The surface covered by this 77-residue minibinder is largely helical, with exposed aromatic and methionine side chains set among charged ones. It belongs to the target, a DUF3782 domain-containing protein from Chromatiaceae.

Target sequence: MGHAALKHEVDEIRGYIKELSYQAMRTEMSLNRLSEEMREFKDEMKEFKDEMTAFKDETQRDRRHMNKQWGELANRLGTLVEDIVAPNLPRIAAELLGCDRPDLFAVRVVRRFGGETREYDAMVVCDSAVLINETKSRLLDTHVDAILDKLGEFPSVYPEYAGRRVVGILATLYPDDSVIRRASSKGVLVMGMGDGTMRVLNPDAIDATI

Starting binder: MVLVLLIYFNPFGGGEPIPAVVWLSKEEIERRIEETEEAIEFYEELRRQGVYPDRVAQALRMSRLQLKFLRRALEEA

The two are predicted to dock like this:
């Protein structure tokens, strides 16, 4: 693991930083730390992938049992809801938007716009589409209206992505059926805890975003 | 505000850990440290029960790495 590997890690960190606001990008003193941490993460991911290859098969009943216990922990801890949501976003972009290799995945995106700031909980940028996520501890009808406003404004906030399809996804553990129906009627995706796993609960809504 | 490398991982949801660089305040970093420590205790209890040993080991590995990153970021905050 030499200087060439460290340079690649710095380049990946730069890709994530590009989507942060310039006011938030006073990053010079942190780049060496983040570069080292990205290398440590990649070393752990190599071990993670080797372990997955070596692991024995597991049953779906075992996964559901552990998802229930993990869901109970996540209900107690606010940041774990984000940990359930964010890893699914690139997969959802691949499955529903055909985005196998996103140009960018970013969280807590902040962009200066017109003397104000705009904030997005997460964003996946693809060649032909952008997926915008907002995660709530409890999902309400007003959140459907709020993300619609963000989607409408998005081409003005990010003119470099104007012309791309903008798709919204609201996430919570246990959304009410009425909120799912409202989101569906407005072409907004909803992710929640399905049959033991986090998944998109209204995938047919994507046809309404066109 | 400090740049923090977050690891987003649901060990039972089938996805891989995903890294992201996020601006966090000192209070947010401290809160995430506390919650990560609580998650580690949860996973340690599952490990003692012997349930899902491979997945729990992965969860502990990623949670401990996250805690390490959060503590370093706190020193800069």
């Amino acid at each position: 693991m030499g200087h060439a590997a460290l340079k690649h890690e710095v380049d990946e960190i730069r890709g994530y930083i590009k989507e942060l606001s310039y006011q938030a990008m006073r990053t010079e003193m942190s780049l060496n730390r983040l570069s080292e941490e990205m290398r440590e993460f990649k070393d752990e991911m190599k071990e993670f992938k080797d372990e997955m290859t070596a692991f024995k098969d597991e049953t779906q009943r075992d996964r559901r049992h552990m998802n229930k216990q993990w869901g109970e922990l996540a209900n107690r801890l606010g940041t774990l809801v984000e940990d359930i949501v964010a890893p699914n976003l690139p997969r959802i972009a691949a499955e529903l938007l055909g985005c196998d290799r996103p140009d960018l995945f970013a969280v807590r995106v902040v962009r200066r716009f017109g003397g104000e700031t705009r904030e997005y909980d997460a964003m996946v940028v693809c060649d032909s589409a952008v997926l915008i996520n907002e995660t709530k501890s409890r999902l309400l009808d007003t959140h459907v209206d709020a993300i619609l406003d963000k989607l409408g404004e998005f081409p003005s906030v990010y003119p470099e992505y104007a012309g791309r399809r903008v798709v919204g996804i609201l996430a919570t553990l246990y959304p009410d059926d009425s909120v799912i129906r409202r989101a569906s009627s407005k072409g907004v995706l909803v992710m929640g805890m399905g049959d033991g796993t986090m998944r998109v609960l209204n995938p047919d809504a994507i046809d309404a975003t066109i | 505000m400090v740049l923090v490398l977050l690891i987003y991982f649901n060990p039972f949801g089938g996805g891989e850990p995903i890294p992201a660089v996020v601006w966090l305040s000192k209070e947010e970093i401290e809160r995430r440290i506390e919650e990560t420590e609580e998650a580690i205790e949860f996973y340690e209890e599952l490990r003692r029960q012997g349930v899902y040993p491979d997945r729990v080991a992965q969860a502990l590995r990623m949670s401990r790495l996250q805690l390490k990153f959060l503590r370093r970021a706190l020193e800069e905050a």

Structures and outcomes alike came from computational prediction, and nothing was measured in an assay. Each design was compared with its parent, the best design up to that point. Mutations are always in the binder, and the partners they touch are the target's.

The first design combined Leu3Pro in the first strand with Ser63Tyr in the second helix. Leu3 lay against target Leu34 and made a backbone hydrogen bond to Arg33, while Ser63 had no stable partner. Computed binding went up, and this became the parent. Proline preserved both contacts and Tyr63 reached target Trp70, suggesting a benefit from added aromatic packing, though neither mutation was isolated.

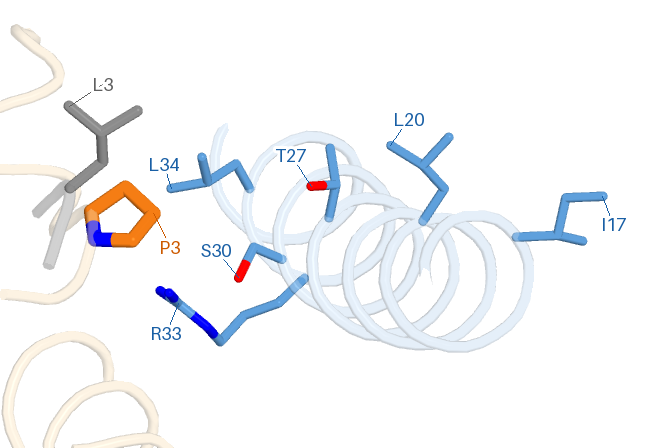
Leu3Pro near target Arg33 and Leu34, with the old side chain gray, the new one orange and target residues blue. Each close-up shows one of several predicted models, with close polar atoms joined by dashes; the discussion ignores those that don't recur across predictions.

Tyr52Asn and Asp54Gly came next, replacing a loop tyrosine that touched target Asp62 and Met66 and a helix aspartate beside Phe55. The pair was predicted to strengthen binding and was carried forward. Asn52 retained those partners and added Glu58, which also hydrogen-bonded to the Gly54 backbone. Smaller residues and one less negative charge may have eased the approach to this acidic stretch.

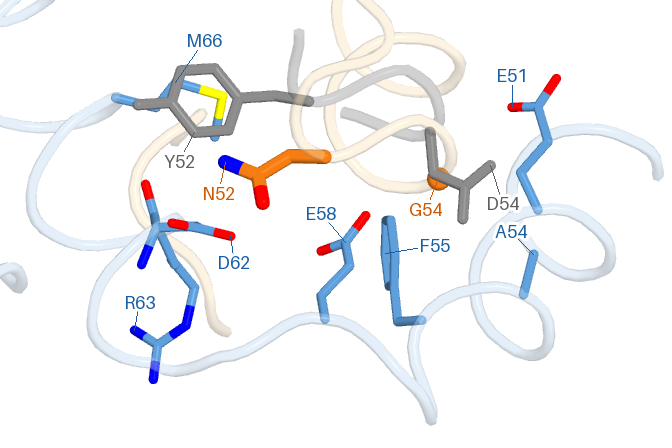
Tyr52Asn and Asp54Gly near target Phe55, Glu58, Asp62 and Met66.

Gly14Asp changed a loop glycine with no lasting target contact. The design ranked lower. Aspartate found no partner either, and binder Pro11 lost target Ile84, perhaps because the loop shifted.

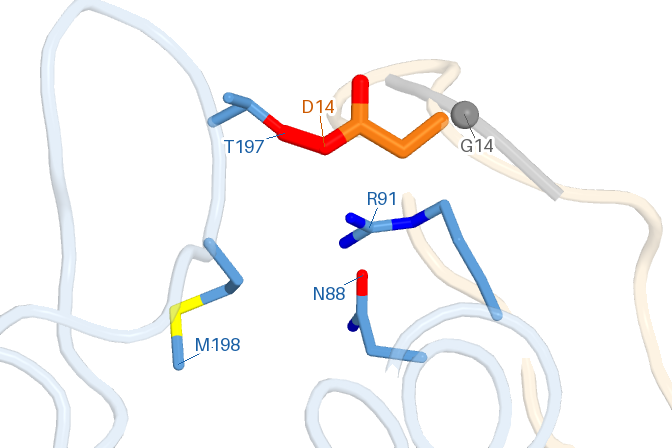
Gly14Asp with target Asn88, Arg91, Thr197 and Met198.

Pro3Thr was paired with Ala73Tyr. Pro3 rested on target Ser30 and Leu34, and Ala73 only grazed Arg33. Computed binding went down. Tyr73 gained Arg33 and Glu37, but Thr3 kept only its backbone bond and binder Glu76 lost its hydrogen bond to Ser30, losses that may have outweighed the gain.

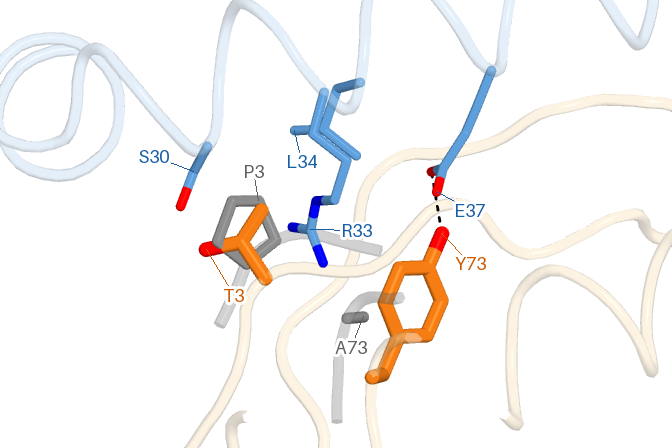
Pro3Thr and Ala73Tyr near target Ser30, Arg33, Leu34 and Glu37.

Tyr8Asp, Arg61His and Arg72Asp were tried together. Tyr8 nestled among target Glu82, Asp83, Ala86, Pro87 and Val107, while Arg61 formed salt bridges with Glu44 and Glu51, and Arg72 with Glu37 and Glu40. The design ranked far lower. Asp8 hardly reached the target, His61 made just a hydrogen bond to Glu44, and Asp72 faced the like charge of Glu37. Lost packing and poorer charge matching probably both contributed.

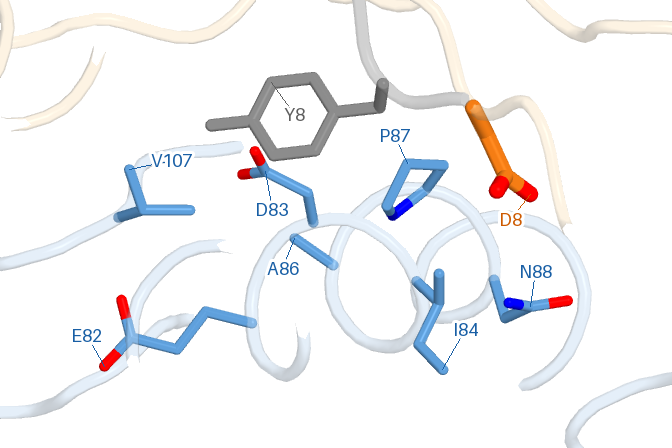
Tyr8Asp among target Glu82, Asp83, Ala86, Pro87 and Val107.

The next design carried Val21Leu, Phe42Tyr and Gln58Phe. Val21 touched target Leu34, and Phe42 lay against Gln69, Trp70 and Leu73. Gln58 contacted Met52 and hydrogen-bonded to the Phe48 backbone. Predicted binding fell sharply. Leu21 kept its partner, but Tyr42 merely brushed Gln69 and Phe58 held only Phe48. The tyrosine hydroxyl may have suited its greasy site poorly, and phenylalanine could not supply glutamine's hydrogen bond.

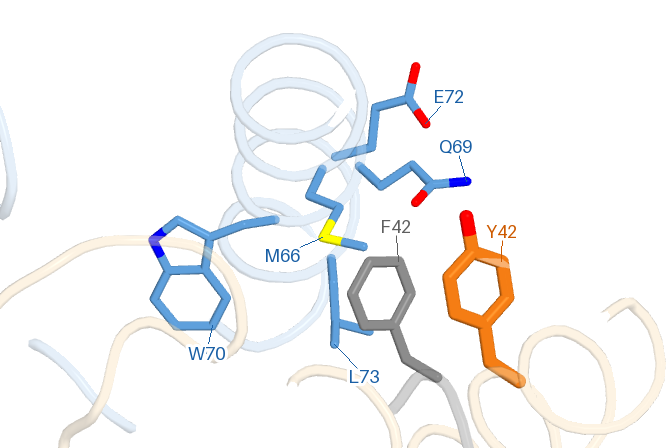
Phe42Tyr near target Gln69, Trp70 and Leu73.

Glu38Ile, Gln58Tyr and Phe69His altered residues touching, respectively, target Leu77, Phe48 and Met52, and Glu37 and Glu40. Together they were predicted to weaken binding. Ile38 added Leu73 and His69 hydrogen-bonded to Glu40, but Tyr58 lost Met52 and the bond to Phe48. Again, a ring may have been a poor substitute for glutamine.

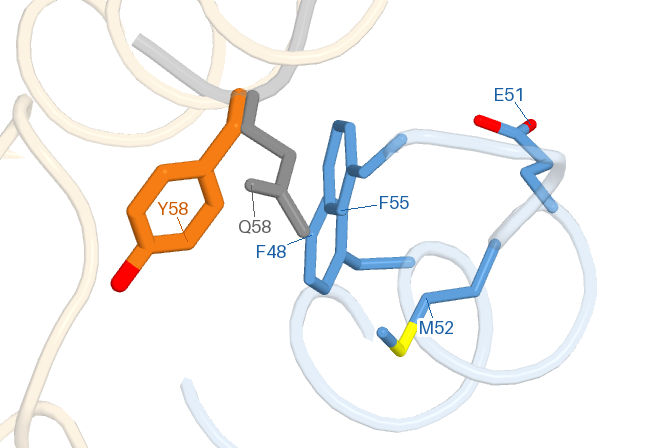
Gln58Tyr near target Phe48 and Met52.

Glu16Trp and Gly54Thr followed. Glu16 touched target Met45 and formed a salt bridge with Lys49, and Gly54 bonded to Glu58 through its backbone. This design ranked lower. Trp16 leaned on Phe48 and Lys49 without the salt bridge. Thr54 added Glu51, Ala54 and Phe55, but binder Gln58 lost contacts, hinting that the extra bulk displaced the helix.

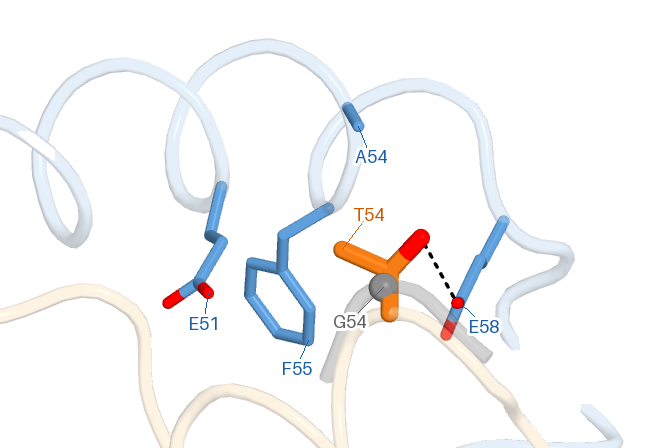
Gly54Thr near target Glu51, Ala54, Phe55 and Glu58.

Pro3Leu, Gly14Asp and Gly15Glu changed the proline beside target Ser30 and Leu34 and two loop glycines without stable partners. Computed binding rose, making this the new parent. Leu3 regained its original contacts, Asp14 touched Met52 and paired with Arg63, and Glu15 touched Pro87 and paired with Arg91. Since Gly14Asp alone had ranked lower, its effect apparently depended on context, possibly a loop repositioned by Glu15.

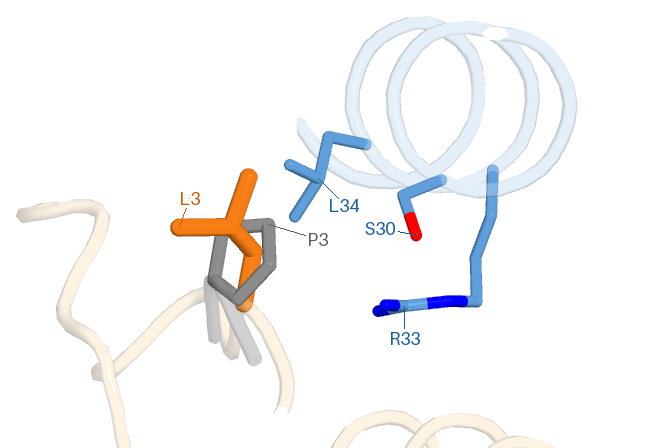
Pro3Leu near target Ser30, Arg33 and Leu34.

Leu5Phe enlarged a first-strand residue lying on target Glu37 and Met38. It was predicted to strengthen binding and was kept. Phe5 held both partners and also reached Phe41, probably filling out this hydrophobic patch.

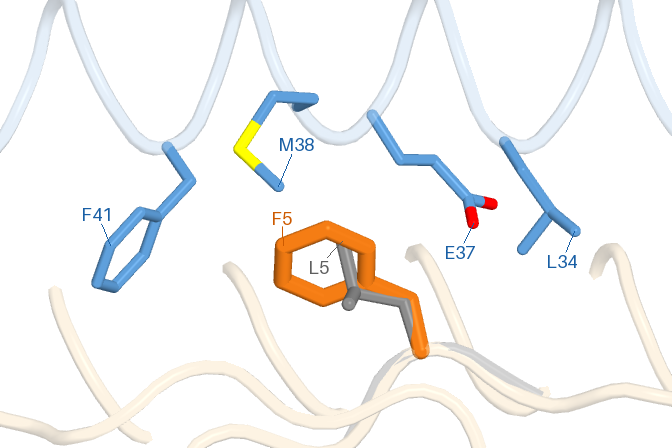
Leu5Phe near target Glu37, Met38 and Phe41.

Glu15Gly came with Gln58Leu. Glu15 contacted target Pro87, Asn88 and Arg91, while Gln58 now touched Phe48 and Phe55 and hydrogen-bonded to Glu51. Computed binding dropped steeply. Gly15 only skimmed Phe48, and Leu58 packed against Phe48, Glu51 and Met52 without a hydrogen bond. Either lost polar interaction could have mattered.

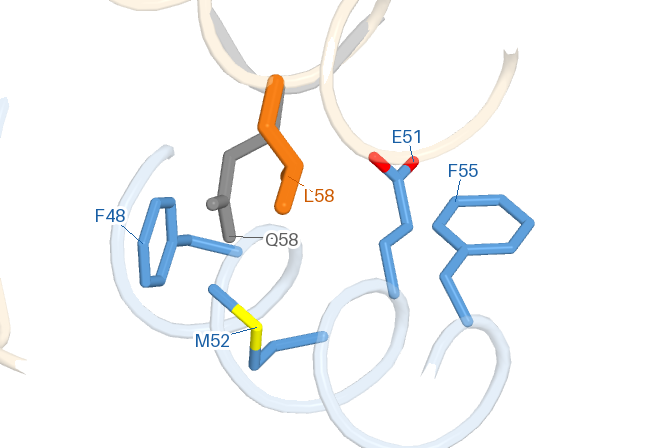
Gln58Leu near target Phe48, Glu51, Met52 and Phe55.

Val22Glu placed an acid in the second strand, where valine rested against target Arg108. The design ranked far lower. Glu22 did form a salt bridge with Arg108, so its contacts do not explain the result. The cost of burying a charge or losing a strand-favoring valine might.

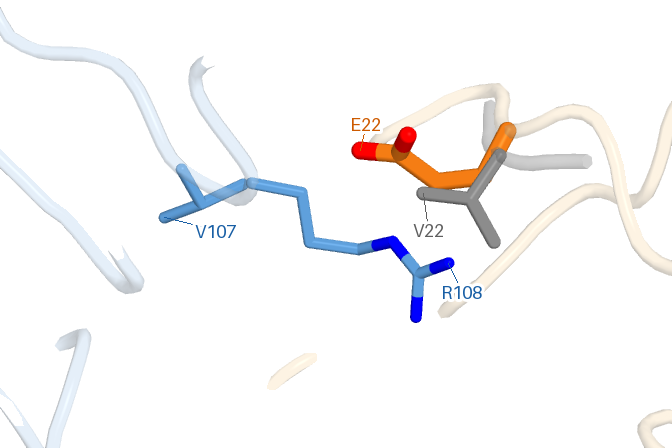
Val22Glu near target Val107 and Arg108.

Gly54Phe and Phe69Asn replaced the glycine bonded to target Glu58 and the ring lying across Glu37 and Glu40. They were predicted to weaken binding greatly. Phe54 touched Glu51, Met52 and Phe55 but lost the backbone bond, and Asn69 kept only Glu37. Binder Asn52 also changed partners, again suggesting that bulk at position 54 disturbed its neighbors.

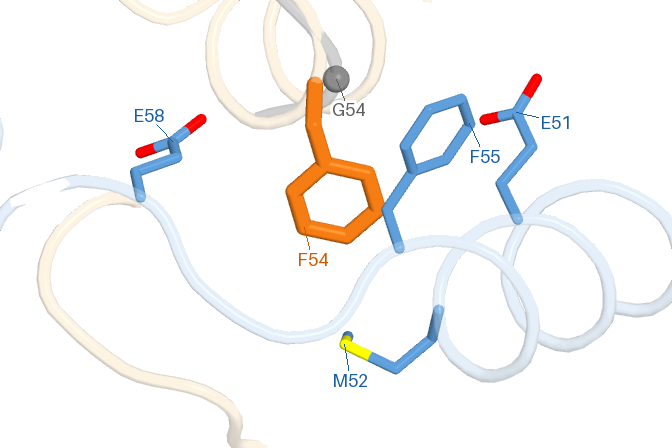
Gly54Phe near target Glu51, Met52, Phe55 and Glu58.

Thr36Ala trimmed a first-helix residue that scarcely reached target Leu80. Computed binding went down. Ala36 had no stable contact, and hydrogen bonds from binder Tyr8 and Asn52 disappeared, so the effect may have been indirect.

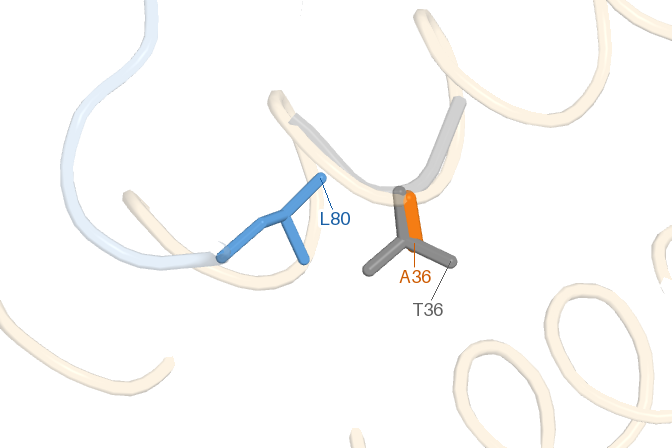
Thr36Ala beside target Leu80.

Gly13Trp, Glu15Lys and Arg32His were made together. Gly13 grazed target Arg63, Glu15 paired with Arg91, and Arg32 touched Thr79 and paired with Asp83. The combination ranked much lower. Trp13 and Lys15 both met Tyr174, while His32 touched Leu80 and hydrogen-bonded to Asp83. Both salt bridges vanished, along with much of binder Tyr8's packing, which plausibly accounted for the drop.

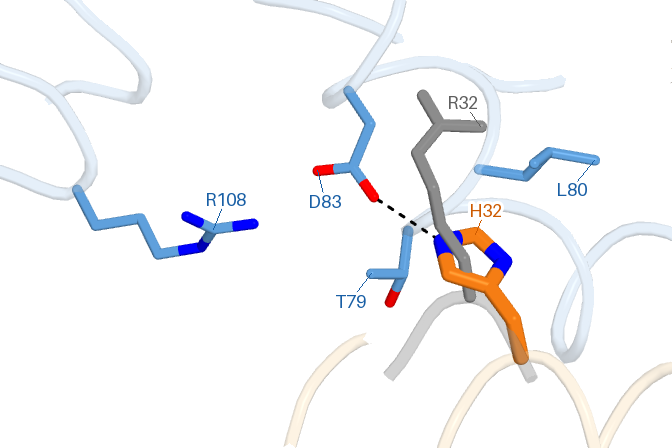
Arg32His near target Thr79, Leu80 and Asp83.

Asn52Phe changed the loop residue that contacted target Glu58, Arg63 and Met66 and hydrogen-bonded to the Thr59 backbone. Predicted binding weakened. Phe52 lay against Asp62, His65 and Met66 without that bond. As with the earlier tyrosine, a ring seemed to fit less well than a small amide.

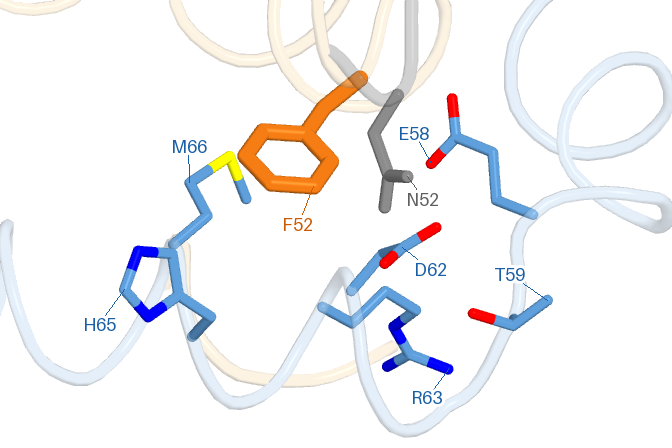
Asn52Phe near target Thr59, Asp62, His65 and Met66.

Leu3Asp was combined with Arg55Tyr. Leu3 touched target Leu34, while Arg55 lay against Phe55 and the like-charged Arg63. Computed binding fell a long way. Asp3 gained a salt bridge to Arg26 and Tyr55 hydrogen-bonded to Gln60 and Arg63, but the packing on Leu34 and Phe55 was gone. The new polar contacts apparently did not compensate.

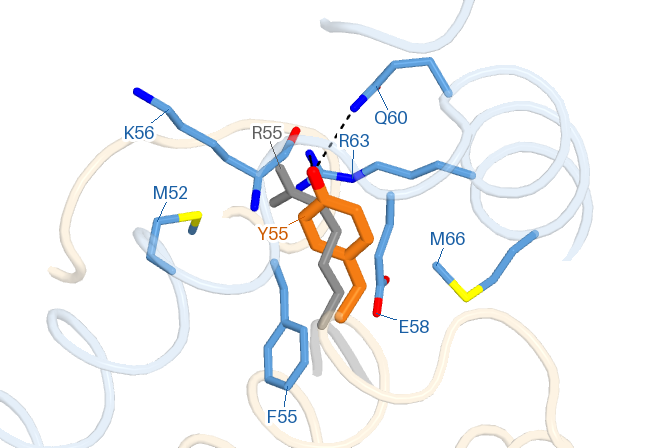
Arg55Tyr near target Phe55, Gln60 and Arg63.

The best design overall was the parent produced by Leu5Phe. It also carried Gly14Asp, Gly15Glu, Tyr52Asn, Asp54Gly and Ser63Tyr, with Leu3 restored. It ranked far above the starting binder, and its interface was predicted with confidence.

Final binder: MVLVFLIYFNPFGDEEPIPAVVWLSKEEIERRIEETEEAIEFYEELRRQGVNPGRVAQALRMYRLQLKFLRRALEEA

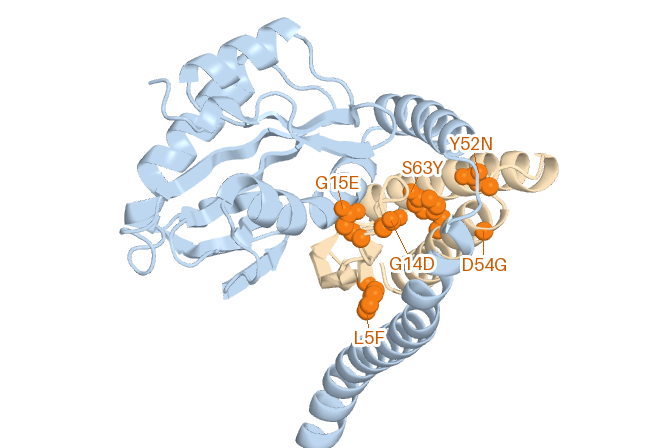
The final complex, with the target pale blue, the binder pale orange and side chains that differ from the start shown as orange spheres.

The predictions favor a binder that covers this target's hydrophobic patches with well-fitted rings: Phe5 on target Met38 and Phe41, Tyr8 on Ala86, Pro87 and Val107, and Phe12, Phe42 and Tyr63 on Trp70. Around them, they favor matched charges, with binder Asp14 and Glu15 facing target Arg63 and Arg91, binder Arg32 facing Asp83, and binder Arg61 and Arg72 facing the glutamates from Glu37 to Glu51. Near the target's Phe48 to Thr59 stretch, they favor a small amide at binder position 52, glycine at 54 and a hydrogen-bonding glutamine at 58. Many of these preferences rest on combined mutations, and Phe12 was never varied.

The predictions argue against bulk at binder positions 52 and 54, trimming Thr36, and acids in place of Leu3, Tyr8, Val22 or Arg72. New contacts often accompanied weaker computed binding, so they are best sought where the existing packing and hydrogen bonds can stay in place.